The starting design is a 79-residue minibinder that lays its first strand alongside a strand of CesT, a type III secretion chaperone from Bordetella genomosp. 1.

Target: MGHEAPPVREAVSDRPAWSCVMSLPVPTAFSRMIDQIAAALGQPALPLSDDGICTLVVEDGLVLNLAAEPTGSLLVVFAQLGRIPAAGRLALYGRLLQANGAGAGPCVLGVNRAEDTALISARLPLEGLTMDVFEPWFTRVIEQALAWRTVVAAADAPVARAPAADADAVWLRA

Starting binder: NILMVVERDGDEIRIRQRIKSASQLPQARSNLREVAEFVADRVEEAEGGGLDFDIDVENYRDPDTGRLYVEAIIRIRRL

The predicted pose of the binder on its target:
């Protein structure tokens, strides 16, 4: 008459994808920042792609990419805002240029020439960077990216289907 | 703004979020499915079509930390 409870098993399956896949030759300041962001998000680690890019998504579906610039001195955040419609293109380009010229805060607006996609990016020095500096800066980048995504989506034009080029690389770089 | 971690491994994309209590599960699962559908649409648009997607949403608790997570798993099939 045995009533032995089965032993508790550790999860030995290939559970969870959040384990950090690799240490890469990214700058130490970047890795430290990524670790701090992981802690703030309650994650044990944030995965980096083979190119050293950390990818996050906001609840509204905006995909954000974080990387170090090749010199190792700057953190870059970048995101694609959407396709630029043919019929409203000139007006939208003007708005993007005017915003850049007026000093649109931390962000630079542009176009990804491969796919006529609007792009937003922002840079922040990595040396001595703390979460107290990063968090409000990142919040402003997200807010601007969401606002400009709305502007790009509201451009009134028929959407032309663009040929796919390097689809995964473009999405992941954005 | 709620941030979620994205990880891609081949034809599988995982989107993960920590939640602070089980009472958040219904909303968090619904939000994460919508985010996963948006991400899948962007992937299909970037690849020029010809894709089909399976999206599952799971929640689990890390036994070591007690932290609760919701994760969407997007599986890509080529048509």
């Amino acid at each position: 008459m045995g009533h032995e409870a089965p032993p508790v098993r550790e999860a030995v399956s290939d559970r969870p994808a959040w384990s950090c896949v690799m240490s890469l030759p990214v700058p130490t300041a970047f890795s430290r920042m990524i670790d701090q962001i992981a802690a703030a998000l309650g994650q044990p680690a944030l995965p980096l792609s083979d190119d050293g890019i950390c990818t996050l998504v906001v609840e509204d579906g905006l995909v954000l990419n974080l990387a170090a610039e090749p010199t190792g001195s700057l953190l870059v955040v970048f995101a694609q805002l959407g396709r630029i419609p043919a019929a409203g293109r000139l007006a939208l380009y003007g708005r993007l240029l005017q915003a850049n010229g007026a000093g649109a805060g931390p962000c630079v607006l542009g176009v990804n020439r491969a796919e006529d996609t609007a792009l937003i990016s922002a840079r922040l020095p990595l040396e001595g960077l703390t979460m107290d500096v990063f968090e409000p800066w990142f919040t402003r980048v997200i807010e601007q990216a969401l606002a400009w995504r709305t502007v790009v989506a509201a451009a009134d034009a028929p959407v032309a289907r663009a040929p796919a080029a390097d689809a995964d690389a473009v999405w992941l770089r954005a | 703004n709620i941030l979620m971690v994205v990880e891609r491994d081949g034809d599988e994309i995982r989107i993960r979020q920590r939640i602070k209590s089980a009472s958040q599960l219904p909303q968090a699962r619904s939000n994460l499915r919508e985010v996963a559908e948006f991400v899948a649409d962007r992937v299909e648009e970037a690849e020029g079509g010809g894709l089909d997607f399976d999206i599952d949403v799971e929640n689990y608790r890390d036994p070591d930390t007690g932290r609760l997570y919701v994760e969407a798993i997007i599986r890509i099939r080529r048509l």

Binder Ile2, Met4 and Val6 form backbone hydrogen bonds with target Glu59, Val57 and Thr55, respectively. The binder's helix and other strands add contacts around this pairing. All structures and binding outcomes here are computed rather than measured. Replacements always refer to the binder, and each candidate is built from the incumbent, the best design so far.

## Candidate 1

Q: Leu3 touches target Leu41, Leu56, Val58 and Phe138, while Arg16 hydrogen-bonds to target Gln43. Should p.Leu3Ile/p.Arg16Trp be avoided?

A: No, it boosts predicted binding and becomes the incumbent. Ile3 keeps all those partners except Val58. Trp16 retains the hydrogen bond and adds target Pro47. Aromatic rings pack well against proline, which may explain the gain, though neither replacement is tested alone.

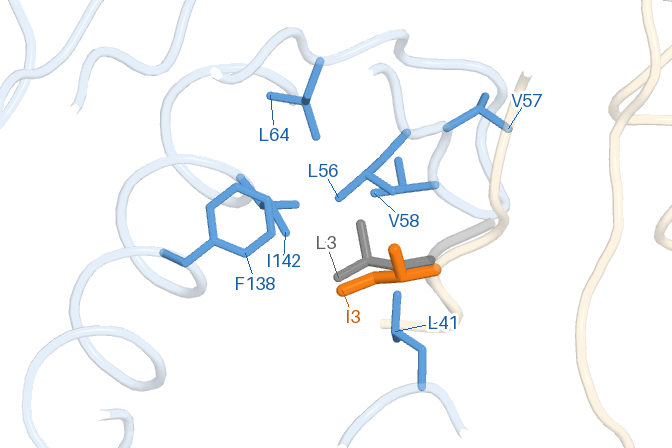
p.Leu3Ile, old side chain gray and new orange, among blue target residues including Leu41, Leu56 and Phe138. The close-ups each come from a single predicted structure, whose polar contacts are dashed; some don't hold up in repeat predictions, and the text doesn't count them.

## Candidate 2

Q: Met4 lies against target Val57 and Glu59; Arg42 has no steady partner. Would p.Met4Tyr/p.Arg42His outcompete the incumbent?

A: No, it is predicted to lose. Tyr4 adds target Val58 and His42 reaches target Gln80, but binder Ile3 loses target Phe138. The new contacts may not repay that hydrophobic loss.

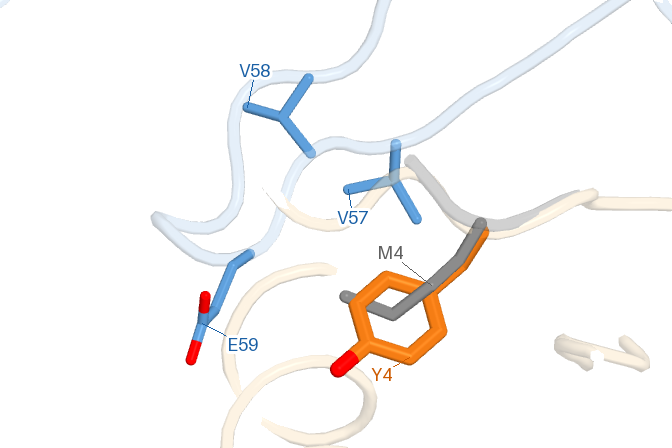
p.Met4Tyr beside target Val57, Val58 and Glu59.

## Candidate 3

Q: Ile2 rests on target Glu59, and Glu7 on target Pro47. Does p.Ile2Thr/p.Glu7Met compromise binding?

A: Yes, modelled binding weakens. Both contacts survive, and binder Met7 and Trp16 gain target Trp18, so the contacts do not explain the decline.

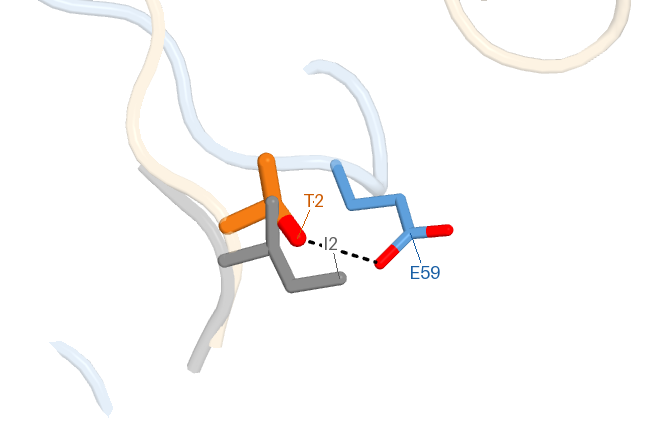
p.Ile2Thr beside target Glu59.

## Candidate 4

Q: Asn1 grazes target Ile142 and Leu146, while Met4 pairs with target Val57. How would binding shift with p.Asn1Leu/p.Met4Val?

A: It is predicted to weaken sharply, and the binder can no longer be placed reliably. Valine may be too short to replace methionine's packing, but Leu1 could also contribute.

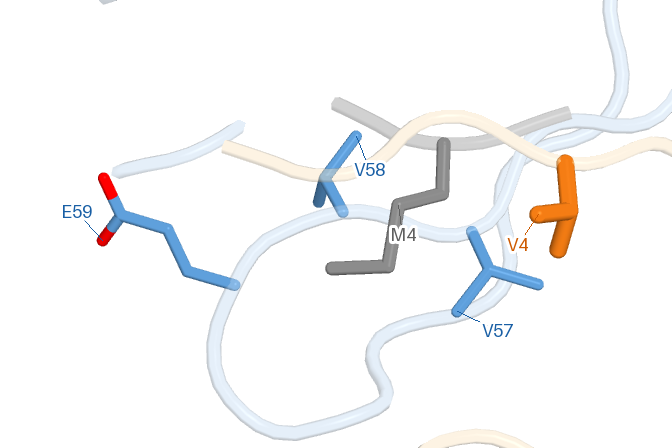
p.Met4Val with target Val57, Val58 and Glu59.

## Candidate 5

Q: On the binder's helix, Asn31 brushes target Glu59, and Phe38 covers target Asp60 and Gly61. Is p.Asn31Thr/p.Phe38Tyr an improvement or a regression?

A: A predicted regression. Thr31 settles against Glu59, while Tyr38 leaves Asp60 and hydrogen-bonds to target Arg149. That bond may not offset the cost of taking a hydroxyl out of water.

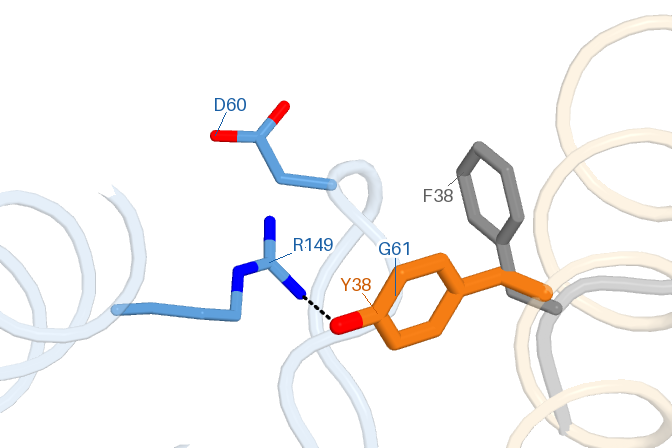
p.Phe38Tyr with target Asp60, Gly61 and Arg149.

## Candidate 6

Q: Met4 contacts target Val57 and Glu59; Arg14, on the second strand, makes no lasting contact. Would the binder fare better or worse after p.Met4Val/p.Arg14Val?

A: Far worse in the prediction, again without a reliable placement. Two such results sharing Val4 cast suspicion on it, without isolating it.

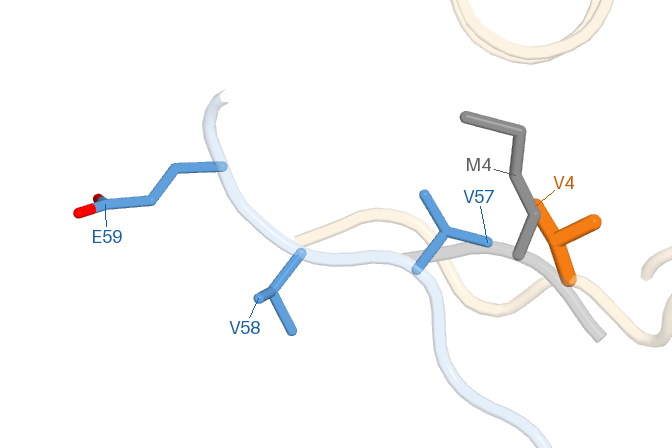
p.Met4Val alongside target Val57 through Glu59.

## Candidate 7

Q: Trp16 engages target Gln43 and Pro47, and Arg67 hydrogen-bonds to the backbone of target Gly42. Should p.Trp16Phe/p.Arg67Pro be avoided?

A: Yes, predicted binding drops steeply. The binder shifts, Phe16 only grazes Gln43, and Pro67 has no steady contact. Neither side chain can donate a hydrogen bond, and proline may also distort the fourth strand.

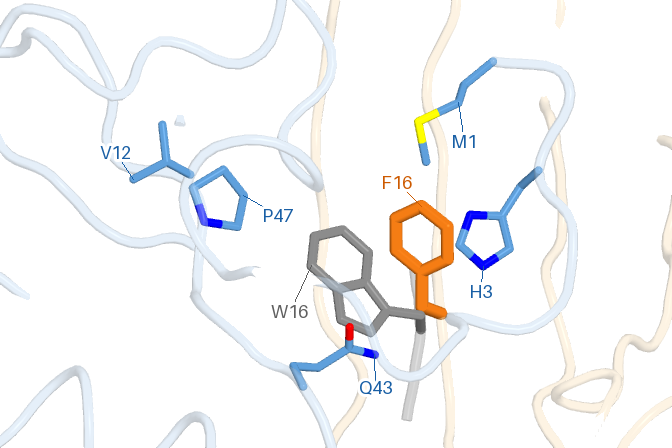
p.Trp16Phe with target residues including Gln43 and Pro47.

## Candidate 8

Q: Val6 touches target Thr55, Leu56 and Val57; Tyr60, on the third strand, has no stable partner. Would p.Val6Met/p.Tyr60Lys outcompete the incumbent?

A: No, it is expected to lose heavily. Met6 trades Leu56 for target Val63, and Lys60 stays unengaged. Binder Ile3, Val5 and Val35 each lose a contact. Removing the tyrosine might unsettle the binder's fold, but the two effects cannot be separated here.

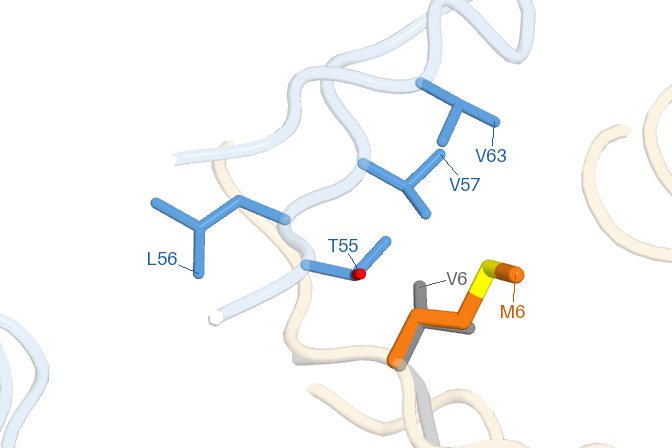
p.Val6Met with target Thr55, Leu56, Val57 and Val63.

## Candidate 9

Q: Met4 meets target Val57 and Glu59, while Trp16 spans target Gln43 and Pro47. Does p.Met4Trp/p.Trp16His compromise binding?

A: Yes, severely, in the model. Trp4 adds target Val58, and His16 keeps the Gln43 bond but loses Pro47. The binder moves, and its Ile3 leaves target Phe138. As with tyrosine, a bulky ring at position 4 may disturb the strand's seating.

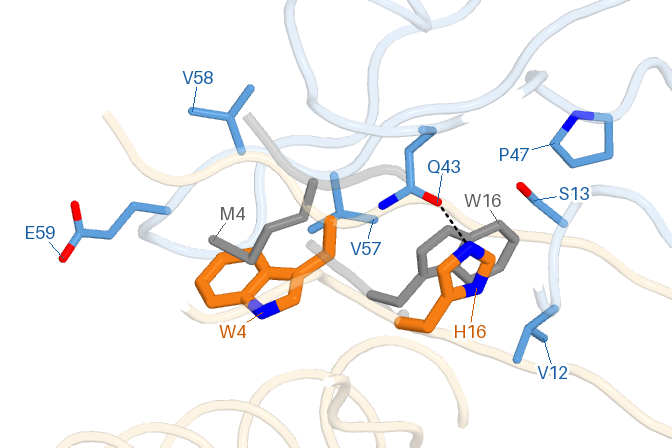
p.Met4Trp/p.Trp16His with target residues including Gln43, Pro47, Val57 and Glu59.

## Candidate 10

Q: Ile2 lies on target Glu59, and Arg67 bonds to target Gly42. How would binding shift with p.Ile2Met/p.Arg67Met?

A: Computed binding weakens greatly. Met2 keeps only its backbone bond, Met67 merely brushes Gly42, and binder residues 3 to 5 each shed a contact. Losing arginine's hydrogen bond is a plausible cause, shared with candidate 7.

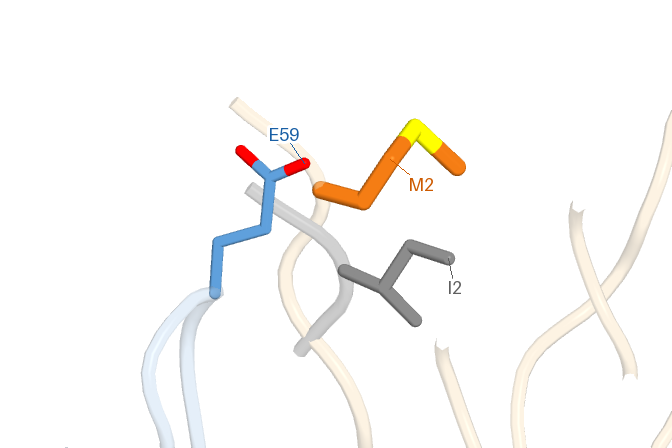
p.Ile2Met beside target Glu59.

## Candidate 11

Q: Ile2 contacts target Glu59, and Phe38 sits over target Asp60 and Gly61. Is p.Ile2Thr/p.Phe38Leu an improvement or a regression?

A: A predicted improvement, and both replacements are kept. Thr2 adds a hydrogen bond to Glu59, while Leu38 preserves both loop contacts with less bulk. A hydroxyl plausibly suits the acidic partner, but Thr2 also appears in the unsuccessful candidate 3, so the accompanying replacement matters.

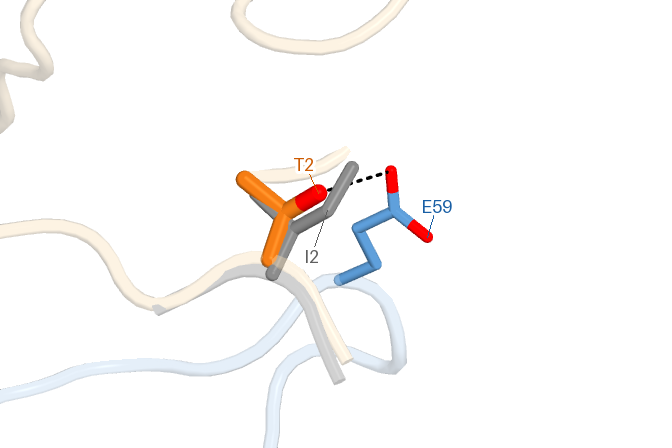
p.Ile2Thr next to target Glu59.

## Candidate 12

Q: Val6 touches target Thr55, Leu56 and Val57, while Gln17 skims target Gln43. Would the binder fare better or worse after p.Val6Met/p.Gln17Arg?

A: Better, by prediction, making this the incumbent. Met6 again swaps Leu56 for target Val63, and Arg17 still only skims Gln43. Binder Tyr69 gains target Gln43, while binder Val35 loses target Val57. Methionine's reach may help, but candidate 8 shows that reaching Val63 is not sufficient.

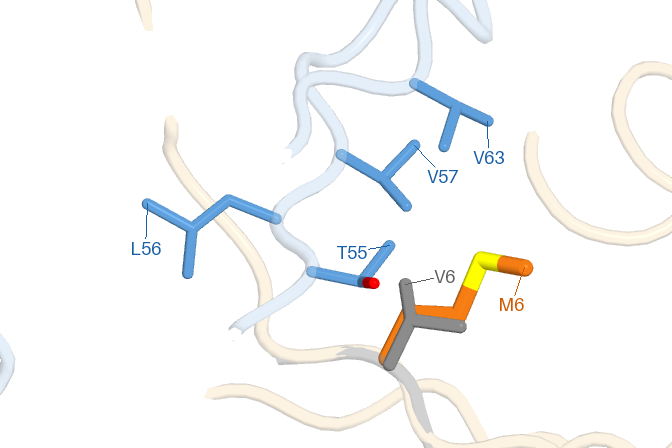
p.Val6Met among target Thr55, Leu56, Val57 and Val63.

## Candidate 13

Q: Arg18 lightly contacts target Leu41, Gly42 and Gln43; Val35 leans on target Glu59. Should p.Arg18Ala/p.Val35Ala be avoided?

A: Yes, predicted binding drops. Ala18 sits against Gly42, but Ala35 only grazes target Val57 and Glu59, suggesting reduced support from the binder's helix.

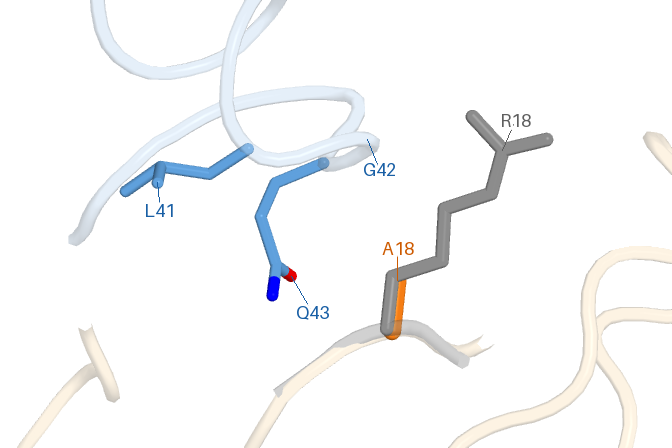
p.Arg18Ala with target Leu41, Gly42 and Gln43, the old binder overlaid on the new pose.

## Candidate 14

Q: Val5 nestles against target Gln43, Leu46 and Pro47, while Arg42 lies near the similarly charged target Arg149. Would p.Val5Asn/p.Arg42Trp outcompete the incumbent?

A: No, it is predicted to trail far behind. Trp42 reaches target Val63, but the binder shifts and Asn5 makes only glancing contacts. A polar amide probably suits this largely nonpolar patch poorly.

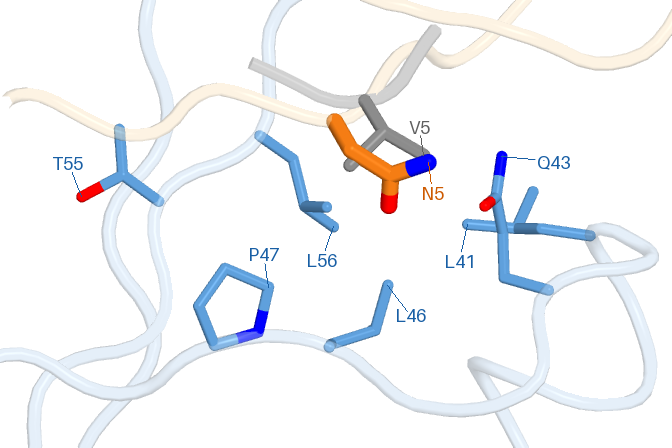
p.Val5Asn with target residues including Gln43, Leu46 and Pro47.

## Candidate 15

Q: Arg42 is close to target Arg149, while Tyr69 bonds to the backbone of target Gly42 and touches target Gln43. Does p.Arg42Ile/p.Tyr69His compromise binding?

A: Yes, modelled binding falls sharply. The binder repositions, Ile42 scarcely reaches target Gly61, and His69 bonds to Gln43 instead of Gly42. Any relief of charge repulsion seems outweighed, perhaps by losing tyrosine's bond.

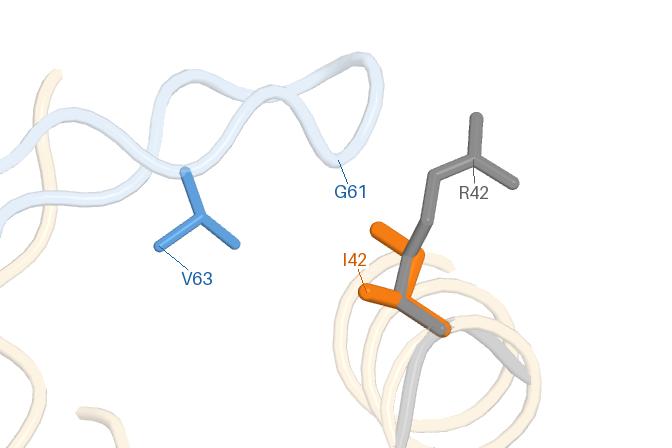
p.Arg42Ile with target Gly61 and Val63, the old binder overlaid on the new pose.

## What the predictions favor

Candidate 12 is the best overall, carrying p.Ile2Thr/p.Leu3Ile/p.Val6Met/p.Arg16Trp/p.Gln17Arg/p.Phe38Leu. Its interface is confidently modelled, and its predicted binding is far better than the starting design's.

Final binder: NTIMVMERDGDEIRIWRRIKSASQLPQARSNLREVAELVADRVEEAEGGGLDFDIDVENYRDPDTGRLYVEAIIRIRRL

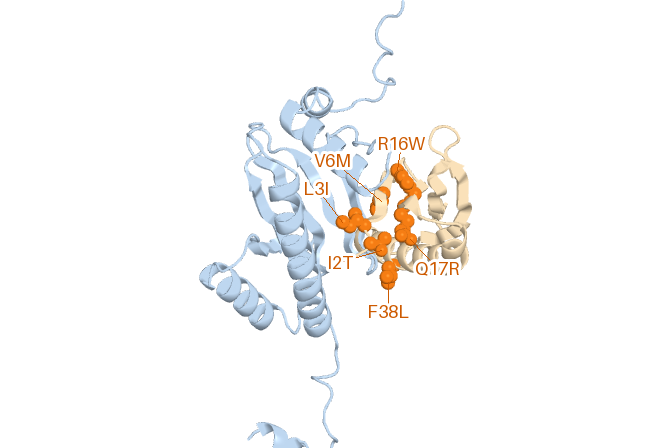
The final complex, with the target pale blue, the binder pale orange and side chains changed from the start as orange spheres.

The predictions favor a binder strand paired through positions 2, 4 and 6 with target Glu59, Val57 and Thr55. Its best version has a small hydroxyl side chain at 2, branched hydrophobics at 3 and 5, and flexible methionines at 4 and 6, although the choices at 2 and 6 depend on context.

Around that strand, they favor tryptophan at 16 to span target Gln43 and Pro47, long hydrogen-bond donors at 67 and 69 for target Gly42, and moderate nonpolar side chains at 35 and 38.

They disfavor candidates with valine or large aromatics at 4, a polar residue at 5, smaller rings at 16, or lost bonds to target Gly42. Because replacements come in pairs, each single-position preference remains an inference.